Designing a minibinder for a Hyphomicrobiales protein

The target is a protein from Hyphomicrobiales annotated as "Twin-arginine translocation pathway signal", possibly just one domain of it. Its binding site combines helices and adjoining loops, with aromatic, aliphatic and charged side chains.

Target sequence: MRLIDKRVTVTRRGLIASGGVGLVAMTVLPGGMIAGANGAWAATADALKPETFATLVQMARDLYPHDRLADKYYAIAITGLDAKAREDAGLQTLLEDGATGLNEAAQGRQGRNYADVAWEADRVAILSDMQESPFFQTVRGHMITGLYNQKEVWAIFGYEGESASYGGYLHRGFDDIDWLDQV

Starting minibinder, 94 residues: MKAVEFFEKNKEKLVEELKKKYPDIDIVKVLLIVPGLGKEGGPDITWYDAIVKAKNIGDLSDKSIEIDGFSVSFFAPENFSEDMANVVAEYELQ

In silico complex, binder last:
């Protein structure tokens, strides 16, 4: 429980309000590097501008939010998208123009870039306005495999994998662990 | 919601087309998922993500395809927990 996200006093409220803090802490560094909080992860943007990469990491978490997933898994998914953009100039242009458009929409609605908008509901409203765009559809579609087809993500959600056998503490209901115990 | 109605109307056709296109896979279940913006009484969504849980998928695990109005992704049954995403409908085939 309470660990990292101890907004201290309100564990029940923490569960309900955990969606009120969904910002990915990122610093764009020289050389195209993006670093997560406390050195938890780092990535280098190859095809995409570092600011675009960081914007897409925040978008990715907002599209598929999971309290159980560290930000690095979203960064890993966007690293995969960057790699595709390296080999596809049309995709690179789509993502750069889309991120610019997303930041322009965020500036218009909230007075700041998308990844600096504090409330998840406000970020989601911005995304909703562009859900028909090729940009949104491309990122949304990539994230399904880019996020969910990672072996560590499987283990975190209690599928076959060595970490699944160590417990169901992230699930709290313990449903998935029962079937593993019987195998 | 519009996505659930589309799924319920088209799910049997989707499975039929998938079996024709990929005759070696053994489809266990199809899930309709929505991302976070469809989850909390948020805005209506107009795109349809189907997760096909199936055996014998081989390299399909690396692919996402468009078929019958769905964006389809393939997972071995043990690799996609139904609490990993916001599942709003399902079609179980065994």
């Amino acid at each position: 429980m309470r660990l990292i996200d101890k907004r201290v006093t309100v564990t029940r409220r923490g569960l309900i309000a955990s969606g009120g803090v969904g910002l990915v802490a990122m610093t764009v560094l020289p050389g195209g590097m993006i670093a997560g909080a406390n050195g938890a992860w780092a990535a280098t943007a190859d095809a995409l501008k570092p600011e675009t990469f960081a914007t897409l990491v925040q978008m990715a978490r907002d599209l598929y939010p999971h309290d159980r997933l560290a930000d690095k898994y979203y960064a890993i998914a966007i690293t995969g998208l960057d790699a595709k953009a390296r080999e596809d100039a049309g995709l690179q242009t789509l993502l750069e123009d889309g991120a610019t458009g997303l930041n322009e929409a965020a500036q218009g609605r909230q007075g700041r870039n998308y990844a600096d908008v504090a409330w998840e509901a406000d970020r989601v409203a911005i995304l909703s306005d562009m859900q028909e765009s090729p940009f949104f559809q491309t990122v949304r579609g990539h994230m399904i495999t880019g996020l969910y087809n990672q072996k560590e993500v499987w283990a975190i959600f209690g599928y076959e994998g060595e970490s699944a056998s160590y417990g169901g503490y992230l699930h709290r209901g313990f449903d998935d662990i029962d079937w593993l115990d019987q195998v | 919601m519009k996505a659930v109605e589309f799924f319920e109307k088209n799910k049997e056709k989707l499975v039929e087309e998938l079996k024709k296109k990929y005759p070696d896979i053994d489809i266990v279940k199809v899930l309709l998922i929505v991302p976070g913006l469809g989850k909390e009484g948020g805005p209506d969504i107009t795109w349809y993500d189907a997760i096909v849980k199936a055996k014998n998928i081989g390299d399909l695990s690396d692919k996402s395809i468009e078929i019958d109005g769905f964006s389809v992704s393939f997972f071995a049954p043990e690799n996609f927990s139904e609490d990993m995403a916001n599942v709003v409908a399902e079609y179980e085939l065994q």

Every structure and binding effect here is a prediction, and nothing has been measured. Each step makes one substitution in the binder and compares the result with the incumbent, the best design so far.

What happens when Phe80Ile replaces an aromatic loop residue with an aliphatic one? The substitution is predicted to be tolerated, with no real gain. Isoleucine rests against target Tyr148 as phenylalanine did, suggesting that this contact needs no ring. Other contacts come and go, and the starting design remains the incumbent.

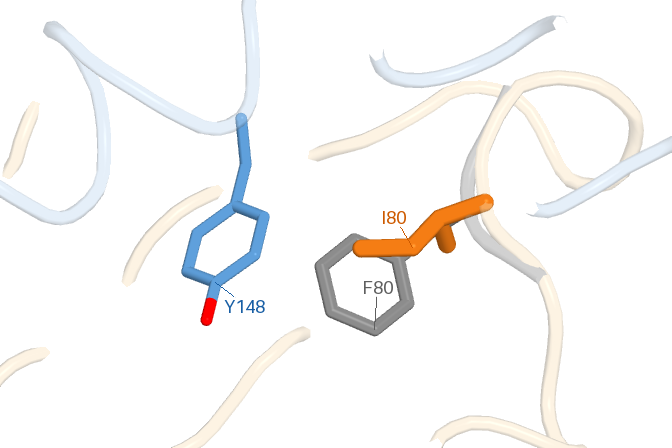
Phe80Ile beside target Tyr148, with the old binder overlaid on the new pose, the old side chain gray, the new one orange and target residues blue. Each close-up shows one of several predicted models, with close polar atoms joined by dashes; a bond that most other predictions lack is treated as absent in the text.

How does Ser81Asp fare in the same loop? Predicted affinity is lower. Serine only grazes target Phe157 and Tyr159, whereas aspartate lies against Phe157 and makes a backbone hydrogen bond to it. However, the binder shifts: its Thr46 and Trp47 lose hydrogen bonds to target Glu132 and Gln131, and its Phe75 leaves target Tyr148. These losses may outweigh the new contacts, and Ser81 stays.

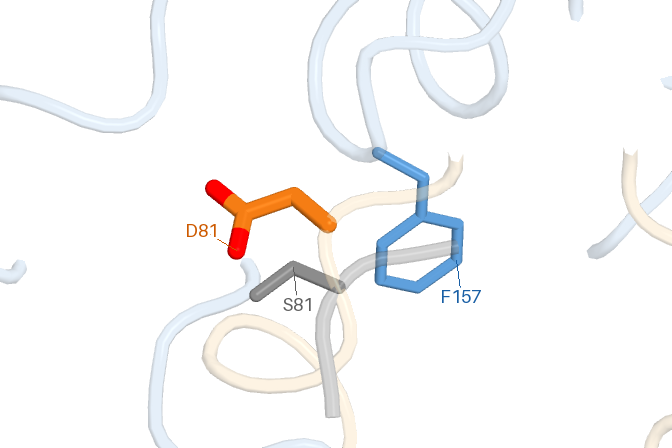
Ser81Asp and target Phe157, with the old binder overlaid on the new pose.

What about Glu78Tyr, another loop substitution? The predicted effect is negative. Glutamate merely brushes target Tyr159, and tyrosine finds no lasting partner. The binder repositions, and its Phe75 loses contact with target Tyr148 and Asn149. The ring apparently adds nothing locally to offset that disturbance, so Glu78 is kept.

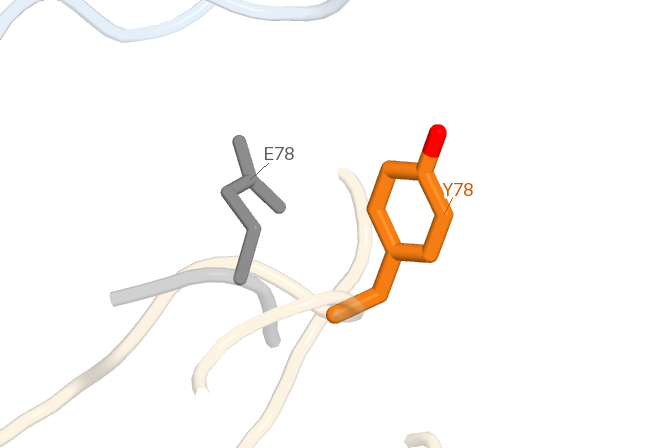
Glu78Tyr, with the old binder overlaid on the new pose and no target residue near enough to draw.

What does Asp49Gln do in the binder's second strand? Predicted affinity is essentially unchanged. Aspartate forms a salt bridge with target Arg140 and sits against target Ile144. Glutamine keeps the Ile144 contact and hydrogen-bonds to the arginine, so a neutral polar partner seems sufficient. The incumbent retains Asp49.

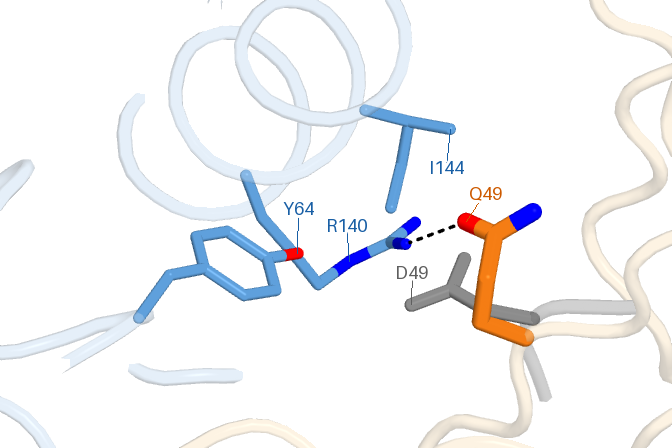
Asp49Gln with target Tyr64, Arg140 and Ile144.

How does the design respond to Met84Glu? It is predicted to bind more weakly. This loop methionine nestles against target Tyr148 and Phe157, while its backbone hydrogen-bonds to target His66 and Tyr148. Glutamate gains a salt bridge with target Arg68 but gives up Tyr148 and brings its charge near target Glu160. The pose also moves, taking binder Phe75 off Tyr148 and Asn149. A nonpolar side chain probably suits this aromatic patch better, and Met84 stays.

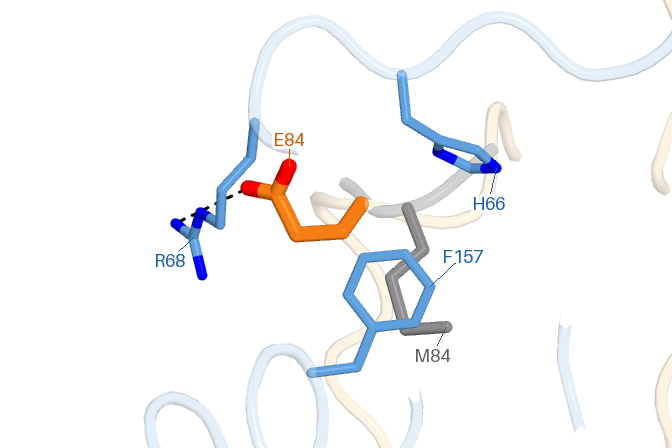
Met84Glu with target His66, Arg68 and Phe157, the old binder overlaid on the new pose.

What follows from the opposite exchange nearby, Glu82Met? The predicted effect is neutral. Glutamate has no consistent target contact, and methionine adds only a backbone hydrogen bond to target Glu160. Neither side chain appears to contribute much from this loop position, and the incumbent stands.

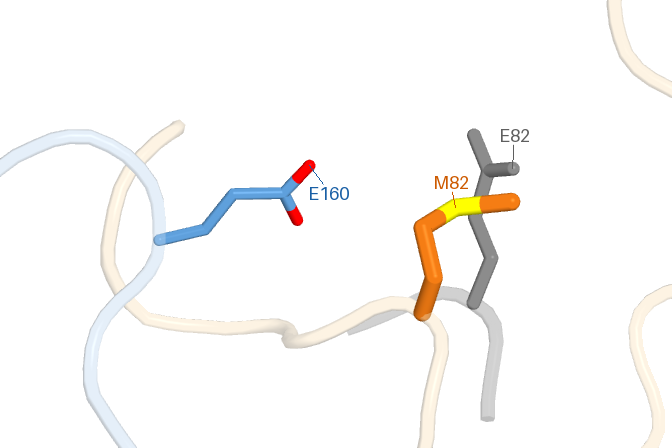
Glu82Met beside target Glu160.

What is the effect of Asp49Val? It is predicted to be severely damaging. The modelled complex has no reliable arrangement, so no new contacts can be described. Valine cannot offer target Arg140 the side-chain oxygen that aspartate and glutamine provide, which is a plausible cause. Asp49 is kept.

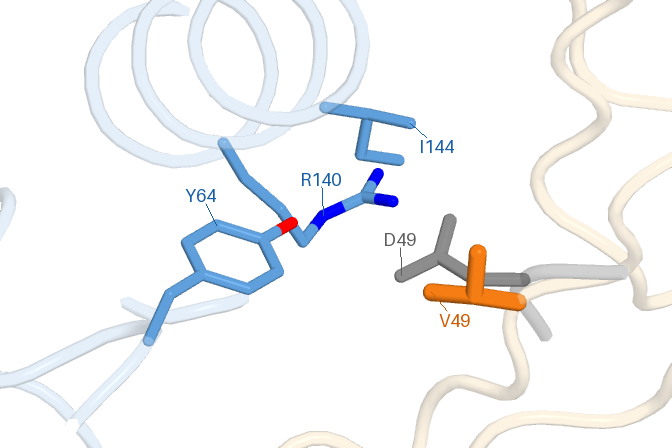
Asp49Val with target Tyr64, Arg140 and Ile144.

How does Asn79Trp compare with the incumbent? Predicted affinity is lower. The loop asparagine leans on target Trp154 and makes a backbone hydrogen bond to it. Tryptophan keeps the contact but loses the bond, perhaps because its bulk alters how the loop sits. Asn79 stays.

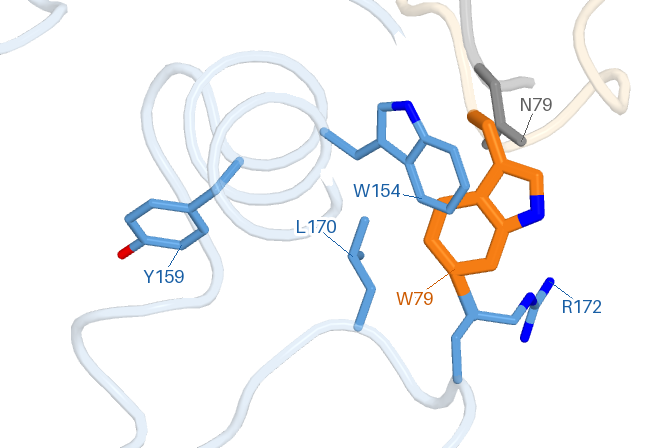
Asn79Trp among target Trp154, Tyr159, Leu170 and Arg172.

What does Asp49Pro bring to the second strand? The predicted effect is strongly negative. As with valine, no dependable binding pose emerges. Proline cannot replace the polar link to target Arg140, and its lack of a backbone NH may also disturb the strand. The substitution is dropped.

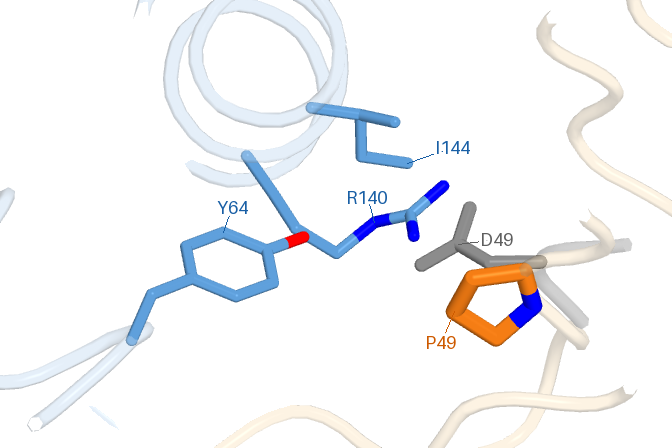
Asp49Pro with target Tyr64, Arg140 and Ile144.

What comes of Ser61Thr, which adds a methyl group in a loop? It is predicted to be tolerated. Threonine preserves serine's backbone hydrogen bond to target Asn149 and adds further hydrogen bonding to that residue. The gain may be small because polar groups give up bonds to water when they pair. The incumbent keeps Ser61.

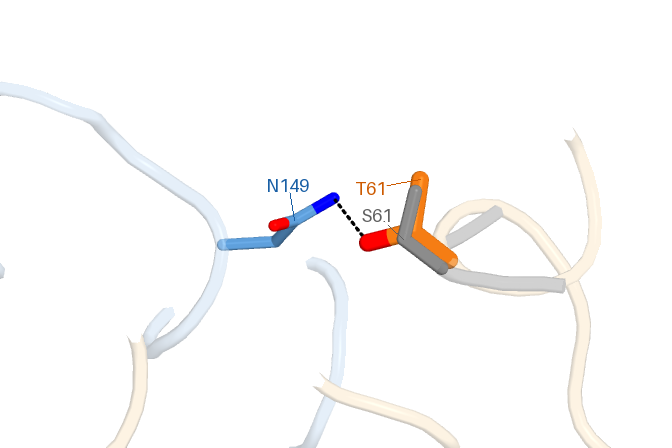
Ser61Thr beside target Asn149.

And Gly36Ala, which adds a methyl group in another loop? This design is predicted to bind more tightly. The backbone hydrogen bond to target Leu63 survives, and the new side chain touches target Pro65. That contact, perhaps with a less flexible loop, seems to outweigh the loss of a hydrogen bond between binder Trp47 and target Gln131. The Ala36 design becomes the incumbent.

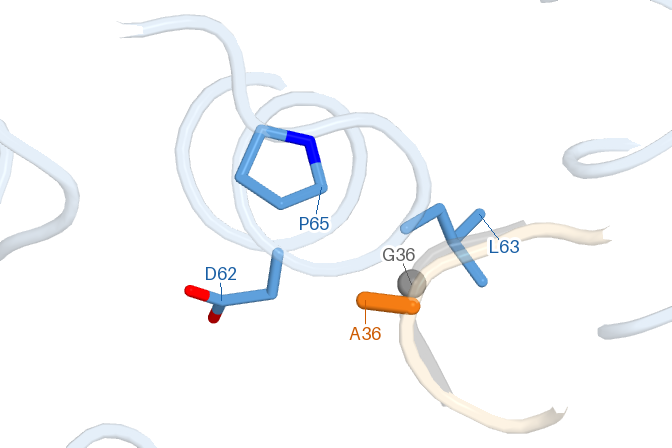
Gly36Ala with target Asp62, Leu63 and Pro65.

How does Asp49Tyr fare in this incumbent? Predicted affinity is far lower, and again the binder cannot be placed with confidence. Tyrosine has a hydroxyl, but at the end of a large, rigid ring that probably cannot meet target Arg140 as aspartate or glutamine does. Asp49 remains.

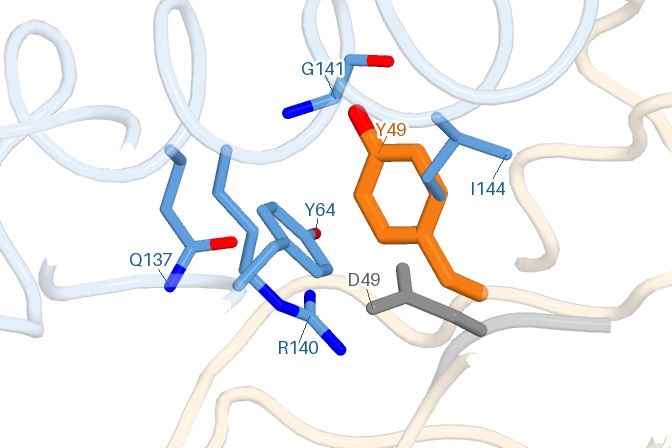
Asp49Tyr among target Tyr64, Gln137, Arg140, Gly141 and Ile144.

What does Ser73Tyr do in the fourth strand? It is predicted to be advantageous. Serine scarcely reaches target Ile144 and Thr145, while tyrosine lies against target Gly141 and Ile144. Glycine has no side chain, so it likely leaves a shallow space on the helix that a flat ring can cover. The design with Ala36 and Tyr73 is now the incumbent.

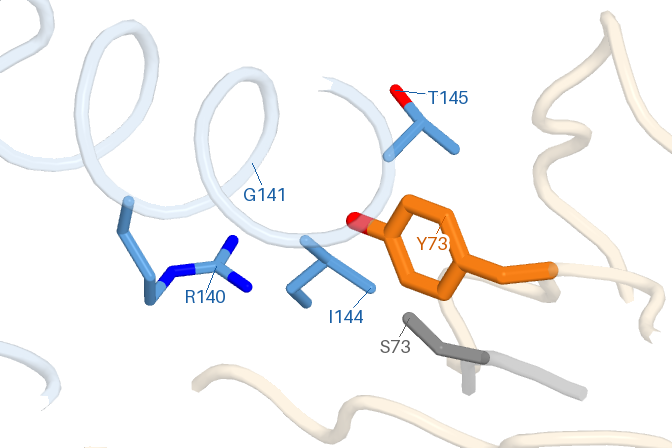
Ser73Tyr with target Arg140, Gly141, Ile144 and Thr145.

What happens when Ala36Asp puts a charge in the loop? Predicted affinity is about the same. Aspartate keeps both the backbone bond to target Leu63 and the contact with target Pro65, although the pose shifts and binder Pro35 now meets target Arg140. Having a small side chain to reach Pro65 may matter more than its polarity. Ala36 is carried forward.

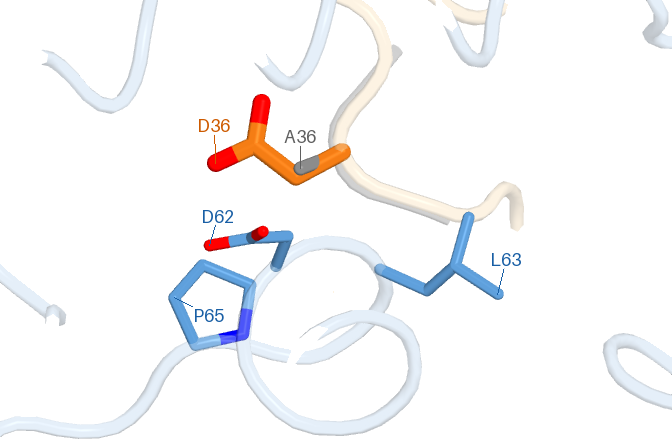
Ala36Asp with target Asp62, Leu63 and Pro65.

How does Ile33Met play out in the first strand? The predicted effect is negative. Isoleucine rests on target Ile144, whereas the longer methionine reaches target Tyr64 and Tyr148 instead. Binder Phe75 picks up Ile144, but binder Asp83 loses its salt bridge to target Arg68, and binder Thr46 fits less closely against target Glu132. The compact, branched side chain seems the better match, and Ile33 stays.

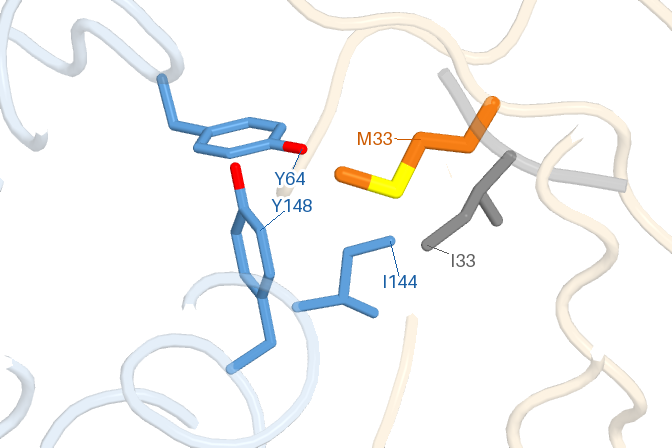
Ile33Met with target Tyr64, Ile144 and Tyr148.

What is the result of Phe75Leu in the fourth strand? The design is predicted to bind much more weakly. Phenylalanine lies against target Tyr148 and Asn149, but leucine misses the tyrosine and only skims the asparagine. The binder moves, and its Asp83 loses the salt bridge to target Arg68. The ring's reach and broad face probably help seat the binder, so Phe75 is kept.

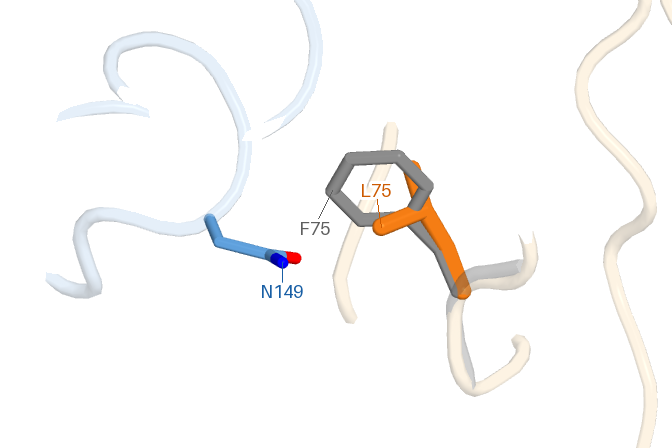
Phe75Leu and target Asn149, with the old binder overlaid on the new pose.

The best design overall carries Gly36Ala and Ser73Tyr. Its predicted affinity is far higher than that of the starting design, and its interface is modelled with confidence.

Final sequence: MKAVEFFEKNKEKLVEELKKKYPDIDIVKVLLIVPALGKEGGPDITWYDAIVKAKNIGDLSDKSIEIDGFSVYFFAPENFSEDMANVVAEYELQ

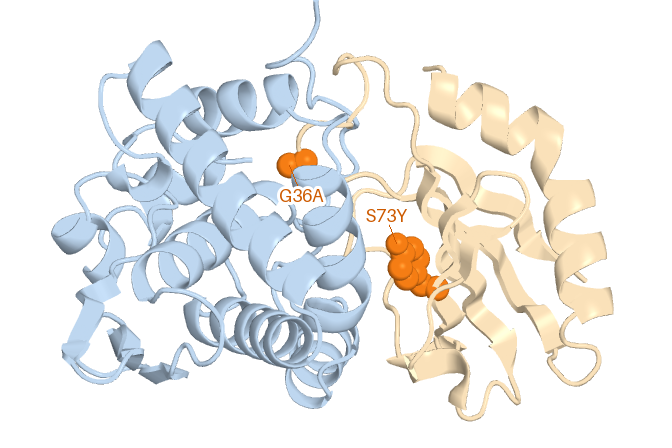
The final complex, with the target pale blue, the binder pale orange and the side chains from Gly36Ala and Ser73Tyr as orange spheres.

What does this target want from a binder? The predictions favor close coverage of its helical stretch from Arg140 to Asn149. On the binder's strands, that means branched Ile33 against target Ile144, a tyrosine at 73 over target Gly141, and a phenylalanine at 75 against target Tyr148 and Asn149. Binder position 49 calls for a modestly sized polar partner for target Arg140, either aspartate or glutamine.

In the binder's loops, the predictions favor a small side chain at 36 touching target Pro65, asparagine at 79 beside target Trp154, and methionine at 84 against target Tyr148 and Phe157. Binder positions 61, 80 and 82 allow some variation. Binder Pro35, Leu37, Thr46, Trp47 and Asp83 also contact the target in the final model, though their alternatives are untested.

The predictions argue most strongly against valine, proline or tyrosine at binder position 49 and leucine at 75. They also disfavor methionine at 33, large rings at 78 or 79, and acidic replacements at 81 or 84. A new contact is best judged together with whatever the rest of the interface gives up.